The target is the aldolase FrzH from leotiomyceta.

Target sequence: MAKHITSSEYDAVIATAYCYVEAMEKGSSKRAKEGFHPDGGIYGYVDGEFKGGSISNLFDFLDQSPEGHKIKAHLDVIAMTPTTAIVKTEVEMNPPETDYTDFLGMVKIDGKWQIVSKIFHSYPR

Starting antibody Fv, numbered sequentially along each chain: VH: EVQLVESGGGLVQPKGSLKLSCAASGFTFSKYGYNWVRQAPGKGLEWVARILTFFGEVVTYYADSVKDRFTISRDDSQSMLYLQMNNLKTEDTAMYYCVRTKKQYWGQGTSVTVSS VL: DIQMTQSPASLSASVGETVTITCRASGNINSYVAWFQQKQGKSPQLLVYNTNILADGVPSRFSGSGSGTQYSLKINSLQPEDFGSYYCQHYSNNLYTFGGGTKLEIK

Backbone model:
């Protein structure tokens, strides 16, 4: 069988993950909604308390944040199949003075990569 | 068009109470965080309180000068922001502004005077 | 709490001059700084956010700079409509503190 994961598929996955990064940078859910599946989920700990639920929680957080967050991000595709991907995103973000490691779970649906989960670890300063 | 209209200001005696309202229109109220900011006559701006929703829970923050006396709240179904002010002091005399976090839209303010 | 010390408290300048207003934070605010303009009898309006990003519709003669605890707003070639009060604000944590303000008056 020919290889089913091309460089352009890796590029597409990274481009979809950048919808999330750009949304964090803008403090707006608009760009995030272009990359996330609407039924997606978000899970992780914040200040020692587990938080989990619909991806709409991320969208609401972004829309309620100040404009123009400063962010540095590094993205790695750590696993990939023809229809699934895991992207690790290292995020340095303010406000609040918190950094994140994200694992973005992605599925290719009708030819479009979409983020169906964000699993995160926060690093309060 | 985005509008924020404050109301409920007035003259009140020290140790009295007052509830300010901010009616929002022209945008989806539940999607944003909000602040109250005040300005004493002839003075600068002072941040008072902030409210947002985080994982379905209301989260609030207060300036030390008003903590335990003021309560910020929101009613997303009515598109209303509130500031309940208790145990008022003369230093609370100010114009009170409702501020939306994104693009920092400000209302016109409502005046509060605390005087005996 | 992080305190914002804004200077000068007042400033006189002529149309066409360049002025600089500064804010010093009592702790690192990591460039999360906004600047507001308030004209007499009006609500404040956002000029600059995130240190150096102009809000929509703000003329390019306004610019912001700084890092760490030191931040500045610069107004090149002052215009008659630029006179009024200016405030810095940090939003580096959950408490959004303002500076004391600068009244910019025509000389």

All structures are computer-generated models, and all binding effects are predicted from them rather than measured.

## Mutant 1

With heavy-chain L52N and F54N, association with the target is predicted to deteriorate. Both substitutions lie in CDR-H2. F54 rests against target V46, K51 and F61, whereas the smaller, polar asparagine finds no lasting partner. Position 52 only grazes target Q64 with either side chain. Loss of the aromatic contact is the likelier cause, although the two changes are not separated. The starting design remains the baseline.

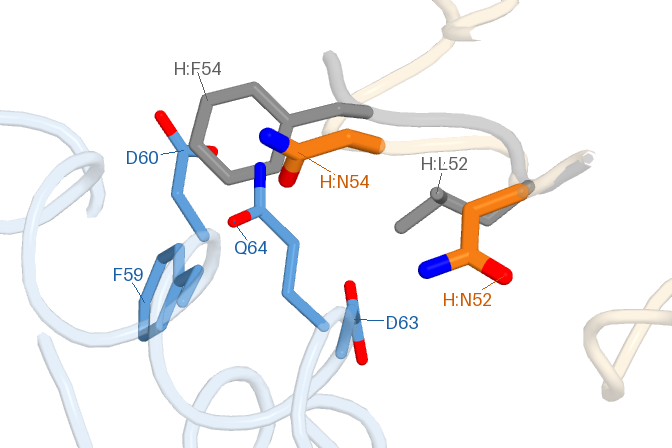
Heavy-chain F54N and L52N near target F59, D60, D63 and Q64, with the old binder overlaid on the new pose (old side chains gray, new ones orange, target residues blue). Dashes in these pictures mark polar contacts in a single prediction; the discussion ignores those that don't recur across predictions.

## Mutant 2

In the variant with heavy-chain F55L and light-chain Y32S, the predicted hold on the target is weaker. Leucine at CDR-H2 position 55 keeps target K51, G52 and N57 and trades I42 for F120. The CDR-L1 change removes more: Y32 lies against target H69, N94 and P95 and hydrogen-bonds to the backbone of K70 and N94, while serine merely brushes P95. Serine is probably too short to span this surface. Neither substitution is kept.

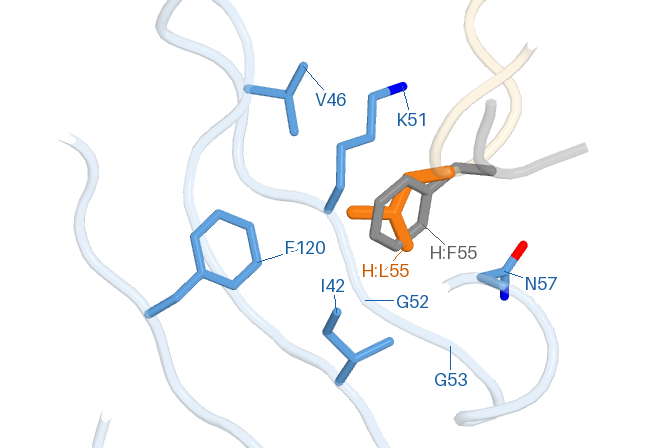
Heavy-chain F55L with target I42, V46, K51, G52, N57 and F120.

## Mutant 3

Engineered into the baseline, heavy-chain Y32I and light-chain Y96F are predicted to loosen binding. Heavy-chain position 32, in CDR-H1, is marginal to the interface before and after, and F96 in CDR-L3 turns a glancing contact with target P66 into a fuller one. However, the pose shifts: light-chain Y32 leaves target P95, and light-chain N50 loses its hydrogen bond to the target G68 backbone. These indirect losses may outweigh the local gain, and the baseline stands.

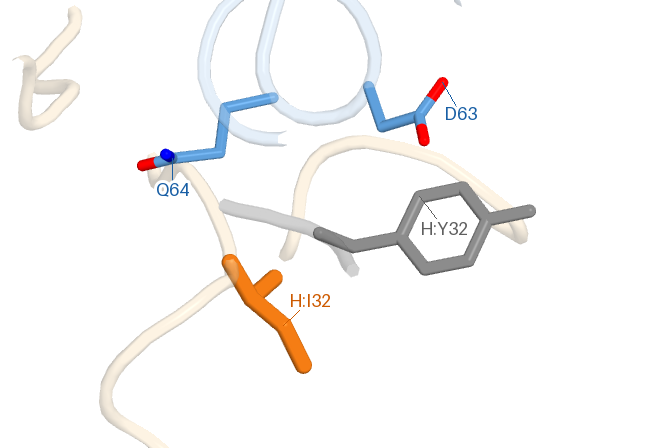
Heavy-chain Y32I beside target D63 and Q64.

## Mutant 4

Heavy-chain T53I with K103R is predicted to be roughly neutral for binding. CDR-H2 position 53 hydrogen-bonds to target Q64 through its backbone, so the bond can survive replacement of threonine by isoleucine. In CDR-H3, arginine keeps the positive charge but loses the backbone hydrogen bond that K103 makes to target E67. The pair offers no clear advantage and is not adopted.

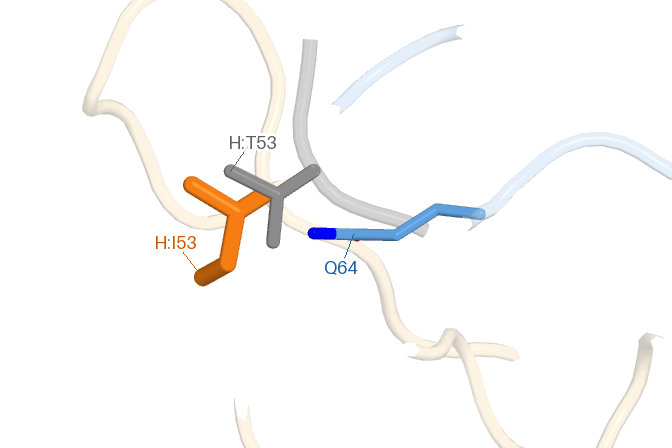
Heavy-chain T53I beside target Q64.

## Mutant 5

When heavy-chain T53N and K102H are introduced, predicted affinity falls sharply. The complex cannot be modelled reliably, so only the old contacts are informative. T53 bonds to target Q64 through its backbone. K102, in CDR-H3, lies along target D63 and E67 and hydrogen-bonds to the backbone of G27, L62 and S65. A lysine ammonium group suits such a cluster of carbonyl oxygens, and the shorter, mostly neutral histidine probably cannot replace it, though T53N may also contribute. Both are discarded.

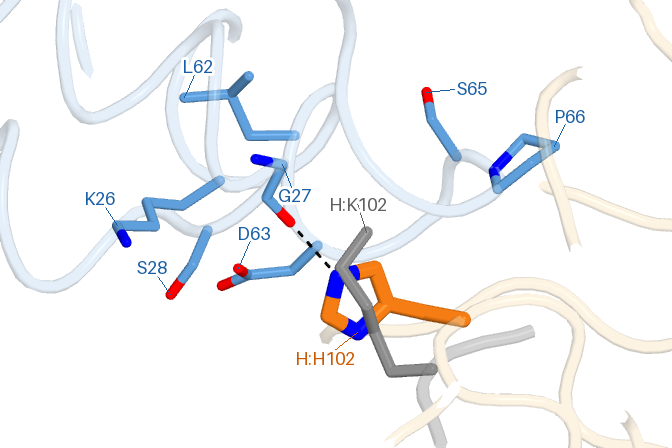
Heavy-chain K102H among target G27, L62, D63, S65 and P66.

## Mutant 6

With heavy-chain F55N and light-chain S31A, the modelled association worsens. N55 hydrogen-bonds to target S56 and, through its backbone, to D60, but gives up the phenylalanine's contacts with I42, K51, G52 and N57. Neighboring heavy-chain F54 also loses target V46. In CDR-L1, A31 meets target E97, where serine only skims K70. The new polar bonds appear not to repay the lost aromatic packing, and the baseline is unchanged.

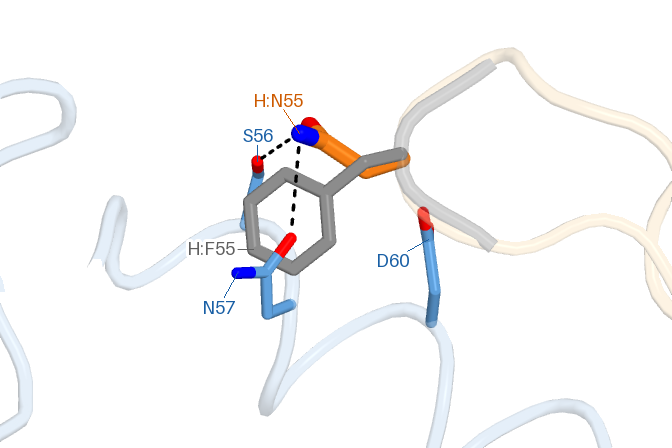
Heavy-chain F55N with target S56, N57 and D60, the old binder overlaid on the new pose.

## Mutant 7

In the variant with heavy-chain F55W and light-chain Y91F, the predicted hold on the target is stronger. Tryptophan retains target I42, K51 and N57 and adds a hydrogen bond to the G52 backbone. Its indole offers both a broad ring and an NH donor, a plausible match for these target strands. In CDR-L3, F91 lacks the tyrosine hydroxyl, keeps target P66 and also reaches P95. Either change could account for the gain, and both enter the baseline.

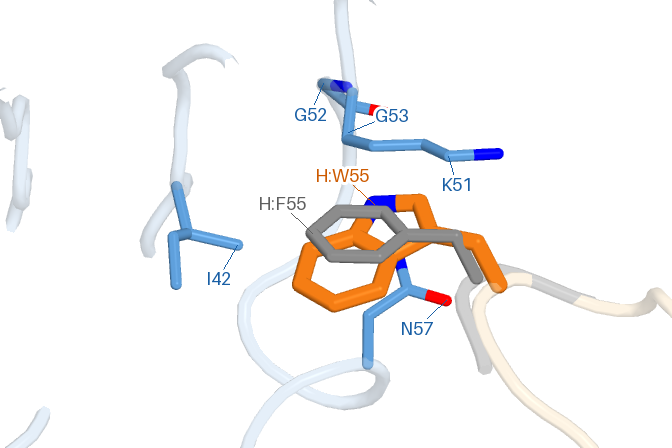
Heavy-chain F55W with target I42, K51, G52, G53 and N57.

## Mutant 8

Added to this baseline, heavy-chain Y32F and W55R are predicted to loosen binding greatly, and no trustworthy complex emerges. Y32 makes only slight contact with target D63 and Q64, so its hydroxyl seems the smaller loss. W55R removes the ring from target I42, K51 and N57 and would bring a positive charge close to K51. This is the more plausible cause, and neither substitution is retained.

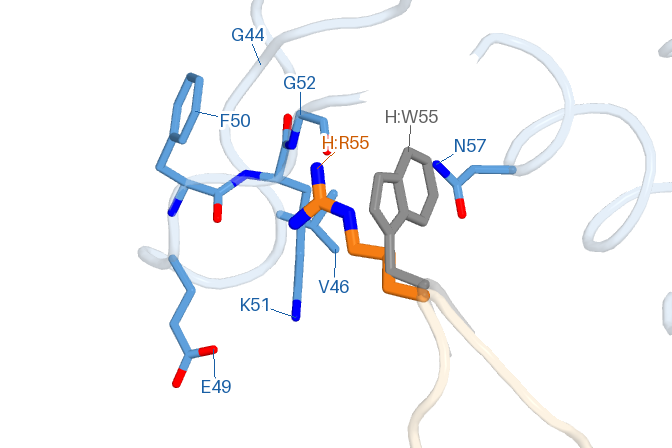
Heavy-chain W55R near target V46, E49, K51, G52 and N57, with the variant overlaid on the earlier design's pose.

## Mutant 9

Light-chain S31A with Y96G is predicted to be strongly unfavorable for binding. In the current baseline, S31 contacts target P95 and hydrogen-bonds through its backbone to K70, while Y96 sits at the edge of target P66. Neither replacement maintains contact. These losses hardly explain so large a drop; glycine may also destabilize CDR-L3 or its packing against the heavy chain. The baseline is kept.

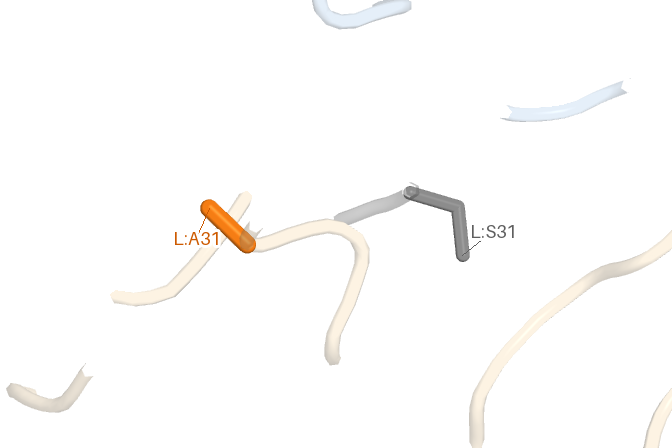
Light-chain S31A, with the old binder overlaid on the new pose and no target residue near enough to be drawn.

## Mutant 10

When heavy-chain G33D and T53I are introduced, predicted affinity rises. D33, in CDR-H1, settles against target Q64, which glycine scarcely reaches, and I53 preserves the backbone hydrogen bond to that residue. Heavy-chain R50 gains a hydrogen bond to the Q64 backbone, although heavy-chain L52 leaves Q64 and W55 loses its bond to target G52. Better enclosure of Q64 may underlie the gain, but neither substitution is tested alone. Both are carried forward.

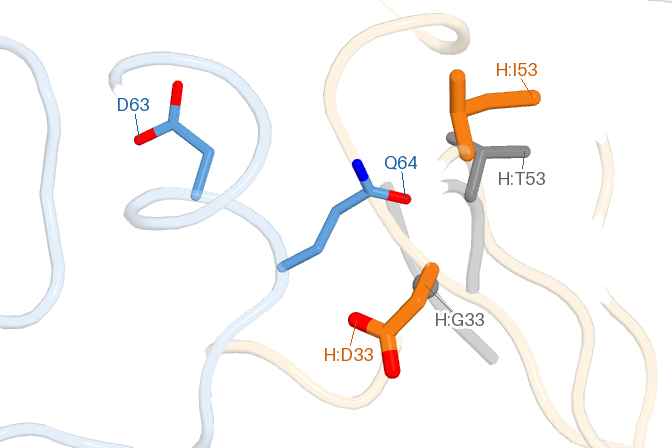
Heavy-chain T53I and G33D beside target D63 and Q64.

## Mutant 11

With heavy-chain W55F and light-chain F91Y, association is predicted to deteriorate markedly, leaving no dependable model of the complex. These substitutions restore the starting residues, shrinking the ring against target I42, K51 and N57 and returning a hydroxyl to the ring against target P66. The starting design accommodates both, so the size of the drop suggests that their effect depends on the heavy-chain residues at 33 and 53. W55 and F91 stay in the baseline.

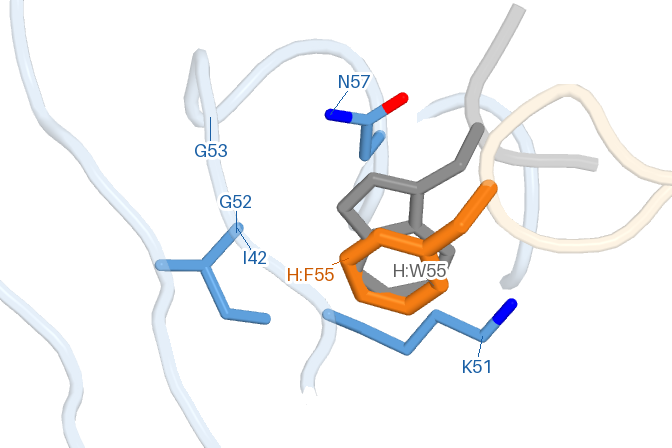
Heavy-chain W55F with target I42, K51, G52, G53 and N57.

## Mutant 12

In the light-chain I29V and Y32D variant, the predicted hold on the target is much weaker, and the binder cannot be placed with confidence. I29, in CDR-L1, has no persistent target contact, whereas Y32 now lies against target P66, P95 and P96. Aromatic rings pair well with proline; aspartate offers no such surface and may be repelled by nearby target E67 and E97. As in mutant 2, removing this tyrosine accompanies a loss, and the pair is rejected.

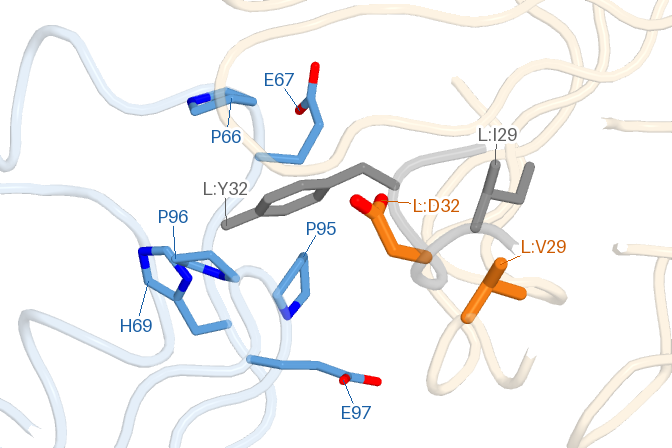
Light-chain Y32D and I29V near target P66, E67, H69, P95, P96 and E97.

## Mutant 13

Engineered into the baseline, heavy-chain I53L and light-chain Y49D are predicted to loosen binding severely. No reliable pose is obtained. Leucine could in principle keep the backbone hydrogen bond from position 53 to target Q64. Y49, a framework residue, rests against target E67, so aspartate would replace an aromatic contact with neighboring negative charges. That repulsion is a likely, though unproven, explanation. The baseline does not change.

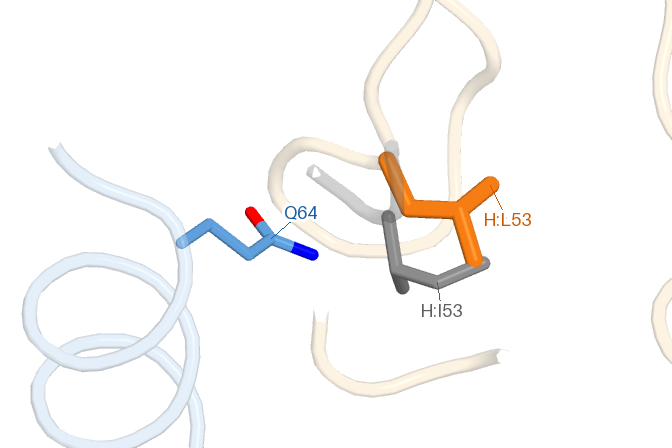
Heavy-chain I53L beside target Q64.

## Mutant 14

Heavy-chain K31R with light-chain I29K is predicted to be favorable for binding. In CDR-H1, K31 has only marginal contact with target D63 and Q64 in this baseline, while R31 forms a salt bridge with D63, despite approaching the like-charged target K33. Light-chain K29 reaches target E97, where isoleucine has no stable partner. Heavy-chain K103 also gains a salt bridge with target E67, and W55 extends to target V46. Better charge complementarity probably contributes, and both substitutions are retained.

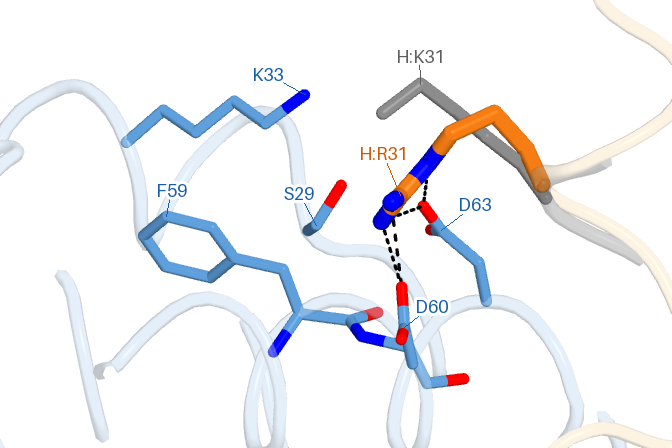
Heavy-chain K31R with target S29, K33, F59, D60 and D63.

## Final design and target preferences

Mutant 14 is the best design overall and is predicted to bind far better than the start, with a confidently modelled interface. It carries heavy-chain K31R, G33D, T53I and F55W and light-chain I29K and Y91F.

Final sequence: VH: EVQLVESGGGLVQPKGSLKLSCAASGFTFSRYDYNWVRQAPGKGLEWVARILIFWGEVVTYYADSVKDRFTISRDDSQSMLYLQMNNLKTEDTAMYYCVRTKKQYWGQGTSVTVSS VL: DIQMTQSPASLSASVGETVTITCRASGNKNSYVAWFQQKQGKSPQLLVYNTNILADGVPSRFSGSGSGTQYSLKINSLQPEDFGSYYCQHFSNNLYTFGGGTKLEIK

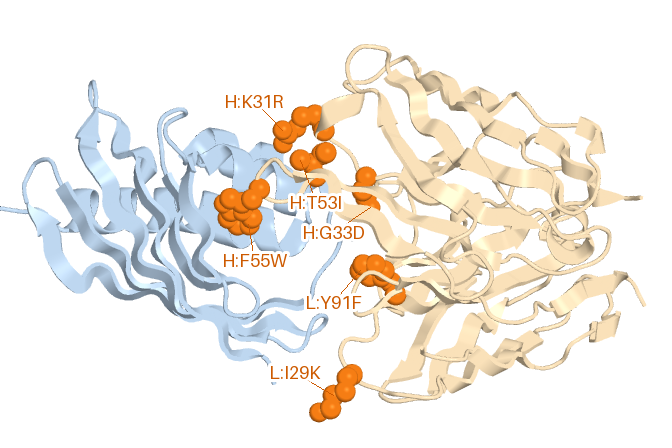
The final complex, with the target pale blue, the binder pale orange and side chains that differ from the start shown as orange spheres.

Because every mutant changes two residues, preferences at single positions are inferences. The predictions favor aromatic side chains in two regions. Heavy-chain F54 and W55 cover the target strands around I42, V46 and K51, and light-chain Y32, Y49 and F91 line the target loop from P66 to G68.

They also favor long, positive side chains facing acidic groups and backbone carbonyls. Heavy-chain K102 engages the backbone of target G27, L62 and S65, heavy-chain R31 and K103 pair with target D63 and E67, and light-chain K29 meets target E97. Target Q64 is best served by heavy-chain D33 and R50 together with the backbone of I53.

The changes to avoid, on these predictions, are small or polar replacements for the contacting aromatics, positive charge at heavy-chain 55, aspartate at light-chain 32 or 49, histidine at heavy-chain 102 and glycine at light-chain 96.